# A helical minibinder against a Sphingobium MazG domain

The target is the putative catalytic core domain of a MazG NTP pyrophosphohydrolase from Sphingobium: MTASIFERLAGIRQFLGEEILPCVPGDKRGDLRAALKMLEDMAKEIDRLPGLLELEIAEMLHLCDAAVAALGWDGVDQDDLQSLKEFALEFDKPGKRLSELLALHTGICVLVSNLAIQLTAKVAIEPEDQKCLSGPRVVLAKSYRLLRRQAEARTSWQSVFPGGRLYPASGTPIKTIGDG

The starting design is a 67-residue minibinder: MKKFSLSELYSGYQIVRLSTREVIDLMDANPDDEEAYEFLAKDLQILKGAEEYFEEKIAKYLARRRR

Co-folded model of the target and the binder:
Amino acid sequence: MTASIFERLAGIRQFLGEEILPCVPGDKRGDLRAALKMLEDMAKEIDRLPGLLELEIAEMLHLCDAAVAALGWDGVDQDDLQSLKEFALEFDKPGKRLSELLALHTGICVLVSNLAIQLTAKVAIEPEDQKCLSGPRVVLAKSYRLLRRQAEARTSWQSVFPGGRLYPASGTPIKTIGDG
Amino acid sequence: MKKFSLSELYSGYQIVRLSTREVIDLMDANPDDEEAYEFLAKDLQILKGAEEYFEEKIAKYLARRRR
Repeated sequence: MTASIFERLAGIRQFLGEEILPCVPGDKRGDLRAALKMLEDMAKEIDRLPGLLELEIAEMLHLCDAAVAALGWDGVDQDDLQSLKEFALEFDKPGKRLSELLALHTGICVLVSNLAIQLTAKVAIEPEDQKCLSGPRVVLAKSYRLLRRQAEARTSWQSVFPGGRLYPASGTPIKTIGDG
Repeated sequence: MKKFSLSELYSGYQIVRLSTREVIDLMDANPDDEEAYEFLAKDLQILKGAEEYFEEKIAKYLARRRR
């Protein structure tokens, strides 16, 4: 069996960390360690990101459809309707490269943001006796939960530093460095 | 005029990513509070921008060293 791209990346990282890093002077050693952590993160990202992008694009397109329905024909910017149509057609095409999925995802994020602004404006002019179950409010709530899911998914490949642990937000010194 | 090392830029990047986790934890602590979710979602957008800032600074740092 030939070594996969991930096995080769891990081998290069291990070689640099075990054989080259100890030979690197002081402040450059910190830089090399950071670079090696980034390579580890990138390998995890490359492994996970294509499937994640396809899932998120589908979720965002569904959210956009719900937003258009909640805003109604007269309430939606025509440029955004056209963009939604074009993005949906592009997503249906097979064989996309990762760079194409990234570009599509970025474009749809902008569209989601534009529609959220329009939904917020519609909520602002609703009669005071409208309940929290209005269509625009439901779609906005879904958008906030989607943003949370997207942010959480990306934390799954963070490298911890050093010793496999993230720096705590409090700035507490990391004692486990000295245990290694 | 003063420049950060690669390790310093990476540390800043990681601080932003830690803050993102804290915002997610706050959202999870208030799952039915729509006003809190809206506020925290805006924080996530700010943190996404900060993350992109550090990614760009790191990329520029690495490109400059290749010259």

The site comprises a helical stretch of the target from K28 to D41, another around Y144, R145 and R148, and a loop that includes Q158 to F161. The binder lays two helices across it. All structures here are computed, and each effect on binding is a call based on how a prediction rates the interface, with nothing measured. We compare every mutant with the parent, meaning the best design up to that point.

## The face around target Y144 and R148

We begin with Y37G/L44E, which the calculation strongly disfavors. In the parent, binder Y37 lies against target Y144 and R145, and binder L44 against target R148 and A151. The mutant cannot be placed reliably. Glycine removes a ring and tends to weaken a helix, while glutamate puts a charge into a nonpolar contact, so either could be responsible.

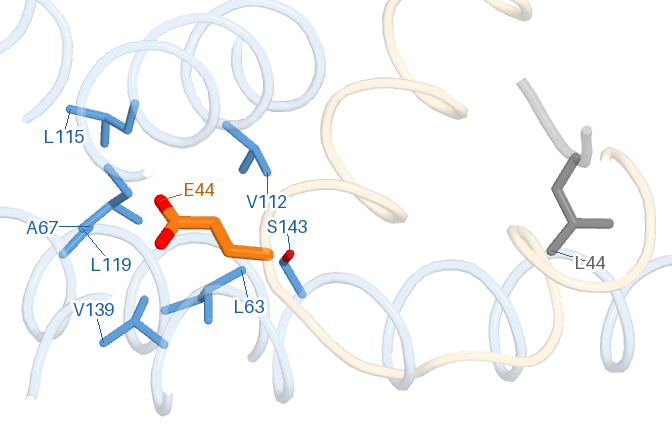
L44E is laid onto the parent's pose near target L63, V112, L115 and V139, with the old side chain gray, the new one orange and target residues blue. The close-ups each come from a single predicted structure, whose polar contacts are dashed; a bond that most other predictions lack is treated as absent in the text.

S5H/M27E/D28Q/P31A is also heavily disfavored. Binder M27 rests on target R148, binder D28 forms a salt bridge with that arginine, and the backbone of binder P31 hydrogen-bonds to target R145. Binder S5 only grazes target D31. Disturbing the partners of R148 is a plausible cause, but there is no trustworthy pose to check.

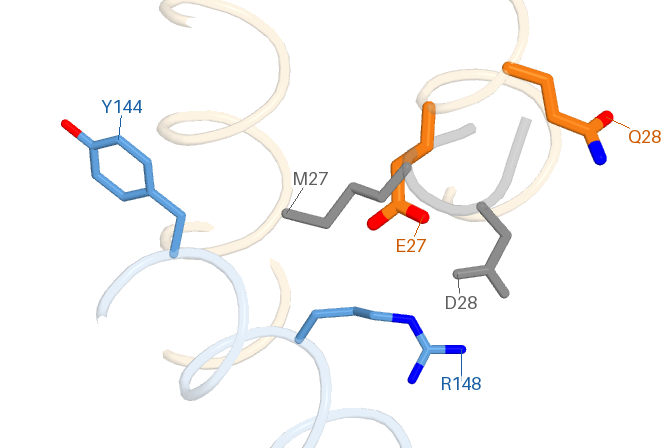
D28Q and M27E are laid onto the parent's pose beside target Y144 and R148.

The single substitution I24Q is disfavored by a wide margin. Binder I24 nestles among target R148, A151 and E152, and with glutamine the model finds no dependable arrangement. Charged residues have nonpolar stems, and we can infer that these, together with the alanine, suit a compact hydrophobic partner.

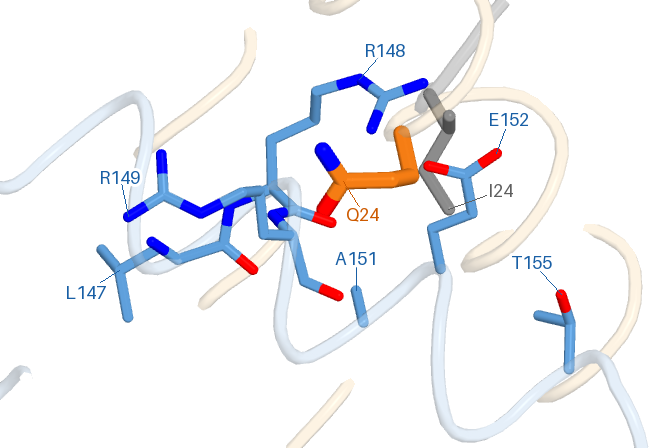
I24Q is laid onto the parent's pose among target R148, A151, E152 and their neighbors.

## Both sides of the site

The calculation comes down hard against L6Q/E34H/Y37N/R65Y. Binder L6 covers target D31, A35 and M38, binder E34 pairs with target R145, and binder Y37 leans on target Y144 and R145. Binder R65 sits near a like charge, target K28. Any relief of that repulsion seems outweighed, and the mutant's position is uncertain.

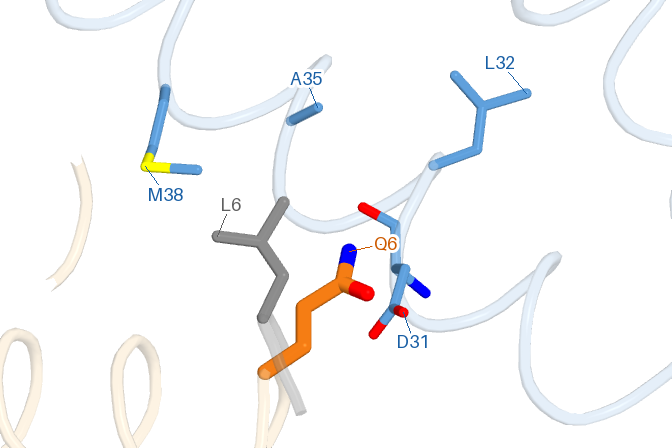
L6Q is laid onto the parent's pose near target D31, L32, A35 and M38.

Y10I/E38V is disfavored. Binder Y10 spans target A34, K37 and M38 and hydrogen-bonds to target D41. Isoleucine keeps A34 and M38 but loses the others, while binder V38 still meets target Y144. The pose shifts, and binder L6 loses contacts with target D31 and M38. New hydrogen bonds from binder S7 to target D31 and binder E51 to target Q158 apparently do not compensate.

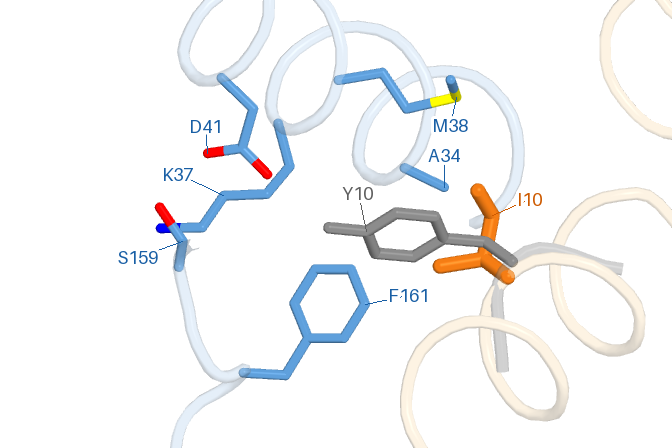
Y10I is shown with target A34, K37, M38 and D41.

With S5A/R21E/Y37E/I58A, the result is strongly disfavored. Binder S5 and R21 make only glancing contacts in the parent, whereas binder Y37 covers target Y144 and R145, and binder I58 meets target M38. Losing those bulky side chains may explain why no credible pose emerges.

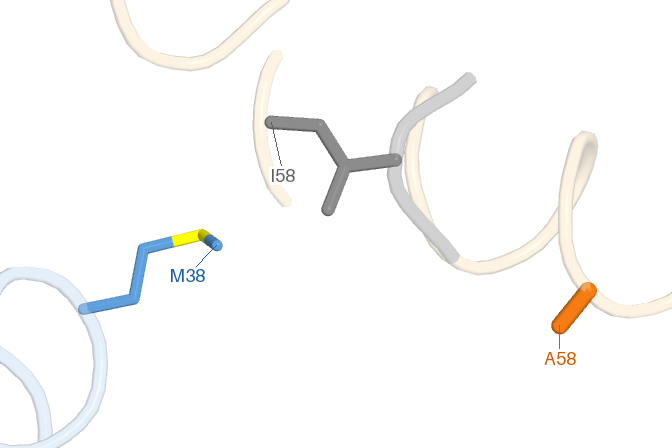
I58A is laid onto the parent's pose next to target M38.

A50Q is favored by the calculation and becomes the parent. Neither alanine nor glutamine at this position on the binder's second helix touches the target consistently, so the contacts do not explain the gain.

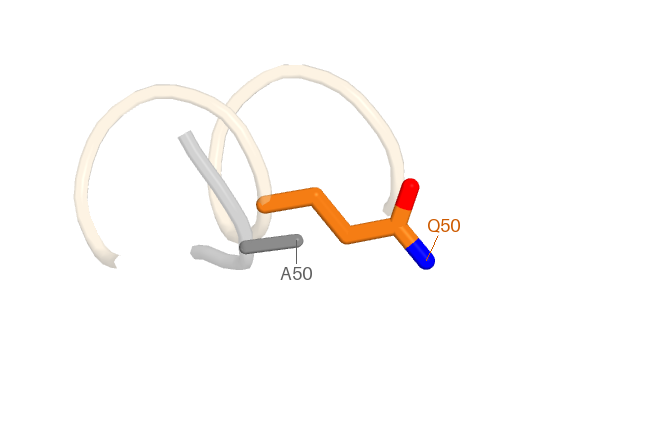
A50Q is shown on the binder, with no target residue close enough to draw.

## Target D41 and the nearby loop

Y10H/Q14V is sharply disfavored. Binder H10 keeps the tyrosine's contacts with target A34, K37 and M38, but loses the hydrogen bond to target D41. Binder V14 still touches target V160, but gives up the glutamine's contact with target F161 and its hydrogen bond to the backbone of target S159. The binder moves, and its R17 no longer pairs with D41. Both replacements at position 10 lack tyrosine's hydroxyl, which suggests that it matters, though neither is tested alone.

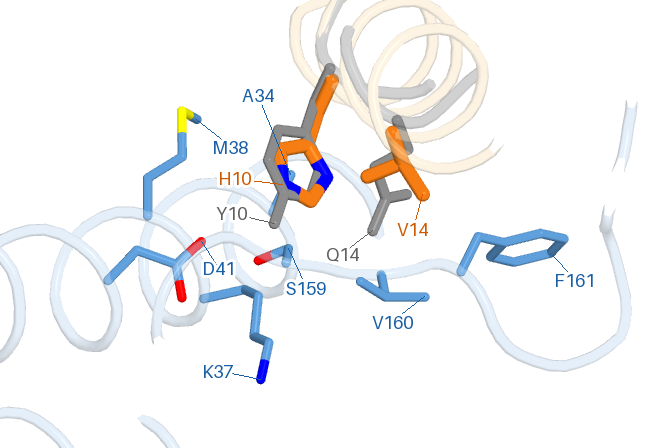
Y10H and Q14V are shown with target K37, M38, D41, S159 and V160.

The calculation favors I15Y/P31E, and we carry both forward. Binder position 15 trades target L166 for R165 and P168. In the binder's loop, P31 only brushes target R145 in this parent, whereas E31 forms a salt bridge and a backbone hydrogen bond with it. As the pose adjusts, binder L44 reaches target L147, and binder Q14 loses its bond to target S159. The new charge pair is an attractive explanation, but the tyrosine may contribute too.

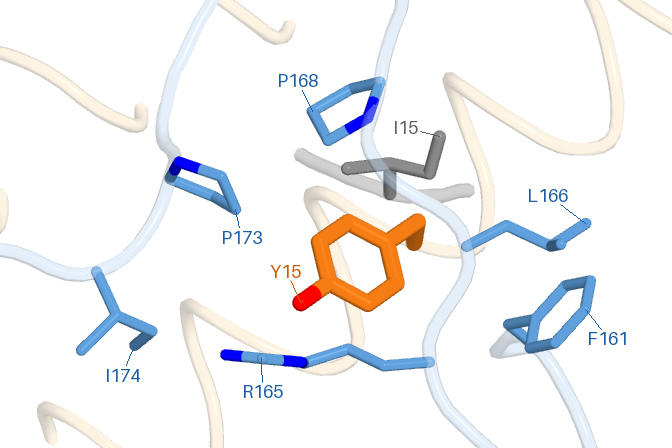
I15Y is shown near target R165, L166 and P168.

R17W on its own is strongly disfavored. Binder R17 forms a salt bridge with target D41, lies along target Q158 and hydrogen-bonds to the backbone of target S159. Tryptophan cannot supply the charge, which may be why the model cannot settle on a pose in this background.

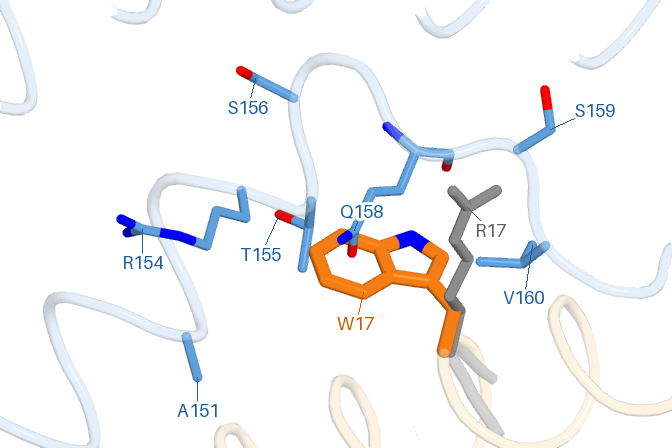
R17W is laid onto the parent's pose near target T155, Q158, S159 and V160.

L6Y/S11V/E34D/E51Q is likewise disfavored by a large margin. Binder Y6 gains target A34 and A35, but loses target M38 and the backbone bond to target D31. Binder V11 touches target F161, as serine does. The shorter binder D34 loses the salt bridge to target R145, and binder Q51 the hydrogen bond to target Q158. In the shifted pose, binder Q14 regains target S159, but binder Y10 and Y61 lose their bonds to target D41 and D31. These scattered polar losses probably add up.

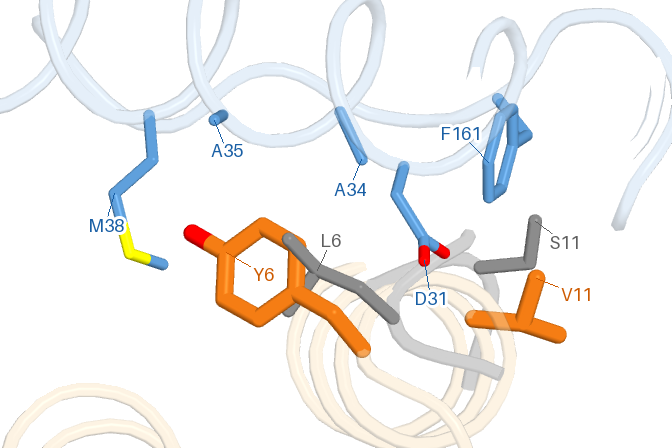
L6Y and S11V are shown with target D31, A34, A35, M38 and F161.

S7E/Y13L/R17W/K42H is favored, and all four substitutions enter the parent. Binder W17 now lies against target D41, Q158 and S159, replacing the arginine's polar bonds with a broad ring. Binder E7 keeps the backbone bond to target D31 and adds contact with target G30. Binder positions 13 and 42 have no consistent target contact before or after. The pose shifts, restoring binder Q14's bond to target S159 and separating binder S11 from target F161.

So the same tryptophan is disfavored alone and accepted in company. Perhaps the smaller L13, one helical turn away, makes room for it, but no mutant tests that idea.

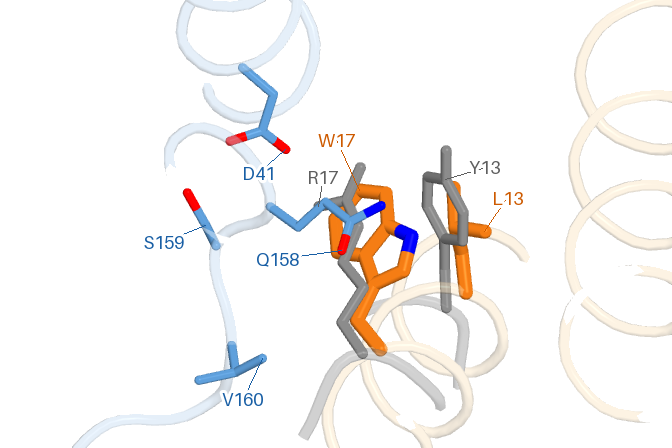
R17W and Y13L are shown with target D41, Q158, S159 and V160.

## Around target D31 and Y144

S5E/L6M/E38R/R65K is neither favored nor disfavored, so the parent stays. Binder M6 reproduces the leucine's contacts, and binder R38 remains against target Y144 without the glutamate's hydrogen bond. Binder E5 brings a like charge near target D31, and binder K65 remains near target K28. These changes are either minor or offset one another.

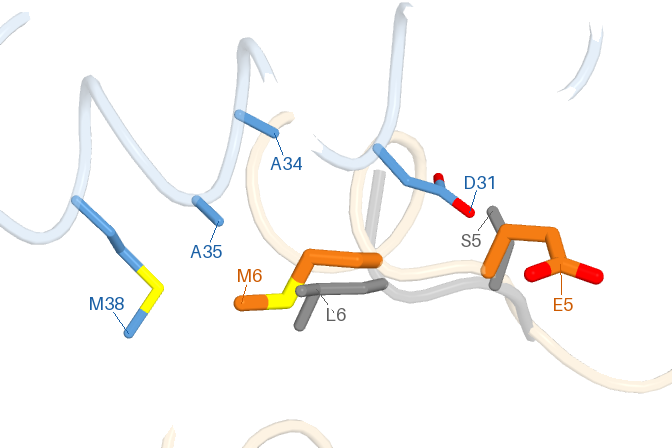
L6M and S5E are shown with target D31, A34, A35 and M38.

The calculation disfavors L18M/Y37N. Binder M18 loses the leucine's contact with target G164, and binder N37 scarcely reaches target Y144. Binder E31 and E34 both lose their salt bridges to target R145, and binder E7 comes close to the like-charged target D31. The ring of Y37 may help hold R145 beside its acidic partners, although L18M could share the blame.

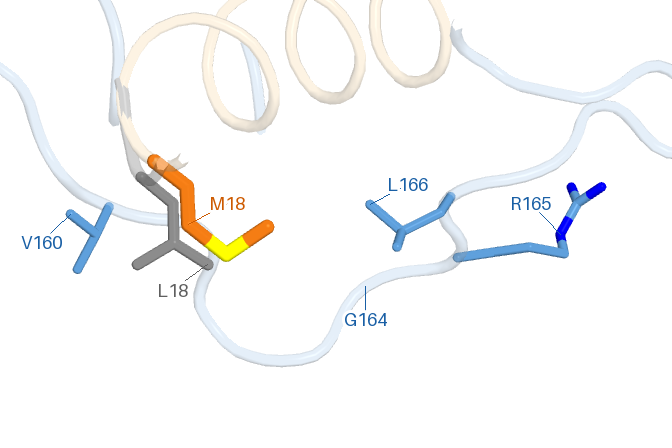
L18M is shown near target V160, G164, R165 and L166.

L6M alone leaves the calculation essentially unchanged. Methionine at this binder position loses target A35 but keeps target M38 and the backbone bond to target D31. A flexible hydrophobic chain appears to be an adequate stand-in, and the parent keeps leucine.

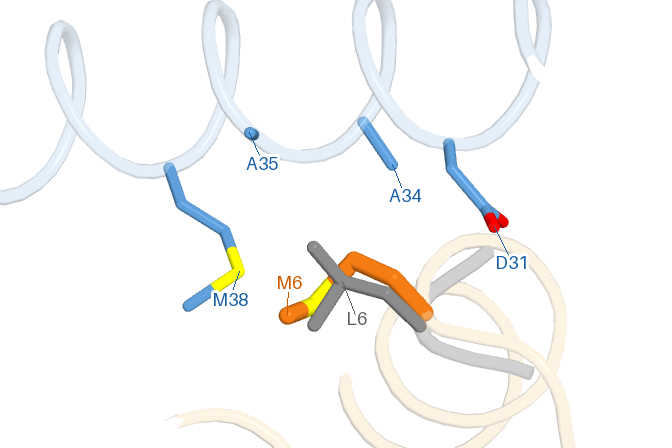
L6M is shown with target D31, A34, A35 and M38.

E7D/E38Q also comes out about even and is not carried forward. Binder D7 retains contact with target G30 and the bond to target D31, which uses the backbone and so need not depend on side-chain length. Binder Q38 still touches and hydrogen-bonds to target Y144, suggesting that the charge there is dispensable.

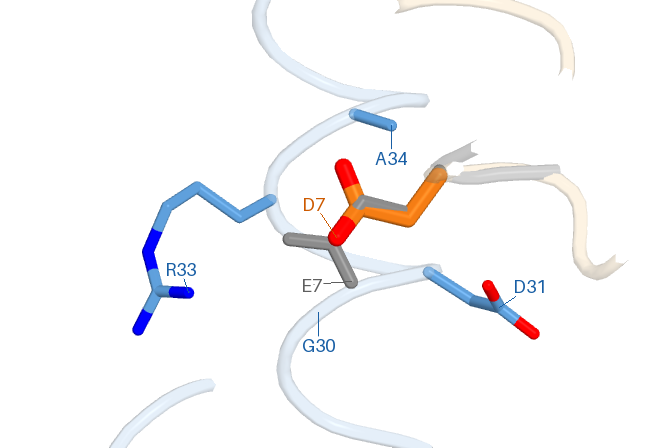
E7D is shown with target G30, D31, R33 and A34.

L6G/W17Y/I24F/E38D is strongly disfavored. Glycine strips away the binder side chain covering target A35 and M38, and tyrosine offers a smaller ring to target Q158 and S159. Phenylalanine may crowd target A151, and aspartate may fall short of target Y144. With no reliable pose, these remain guesses.

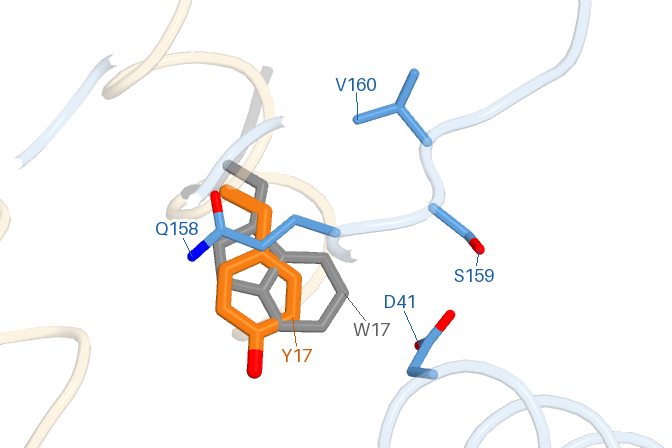
W17Y is laid onto the parent's pose near target D41, Q158, S159 and V160.

## What this target wants

The best design carries S7E/Y13L/I15Y/R17W/P31E/K42H/A50Q. The calculation favors it greatly over the start and predicts its interface with confidence.

Its sequence is: MKKFSLEELYSGLQYVWLSTREVIDLMDANEDDEEAYEFLAHDLQILKGQEEYFEEKIAKYLARRRR

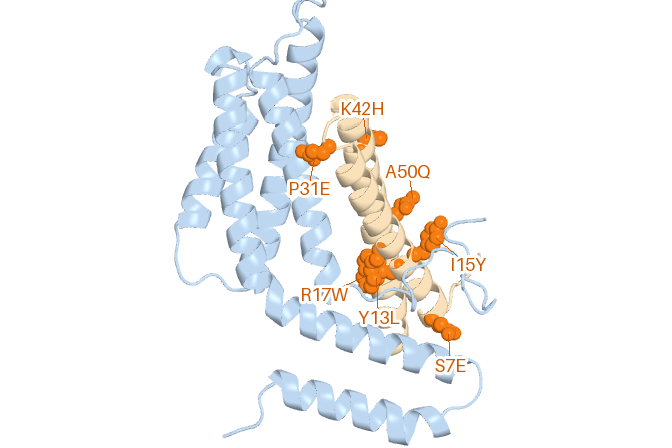
The final complex shows the target in pale blue and the binder in pale orange, with side chains that differ from the start as orange spheres.

Along the target's Y144 helix, the predictions favor a compact hydrophobic residue at binder position 24, the clearest lesson from a single substitution. They also favor keeping binder Y37 and L44 against that helix, with acidic partners for its arginines: binder D28 for target R148, and binder E31 and E34 for target R145. The evidence for these comes from combined substitutions.

Across the site, they favor leucine or methionine at binder position 6 against target M38, tyrosine at 10 reaching target D41, and glutamine at 14 bonding to the target loop's backbone. Binder position 17 accommodates arginine, or tryptophan with its accompanying substitutions. Binder positions 7 and 38 allow some variety.

What the predictions suggest avoiding is making hydrophobic contacts polar, removing the rings at binder positions 10 and 37, shortening the partners of the target's arginines, and assuming that a substitution behaves the same way in every background.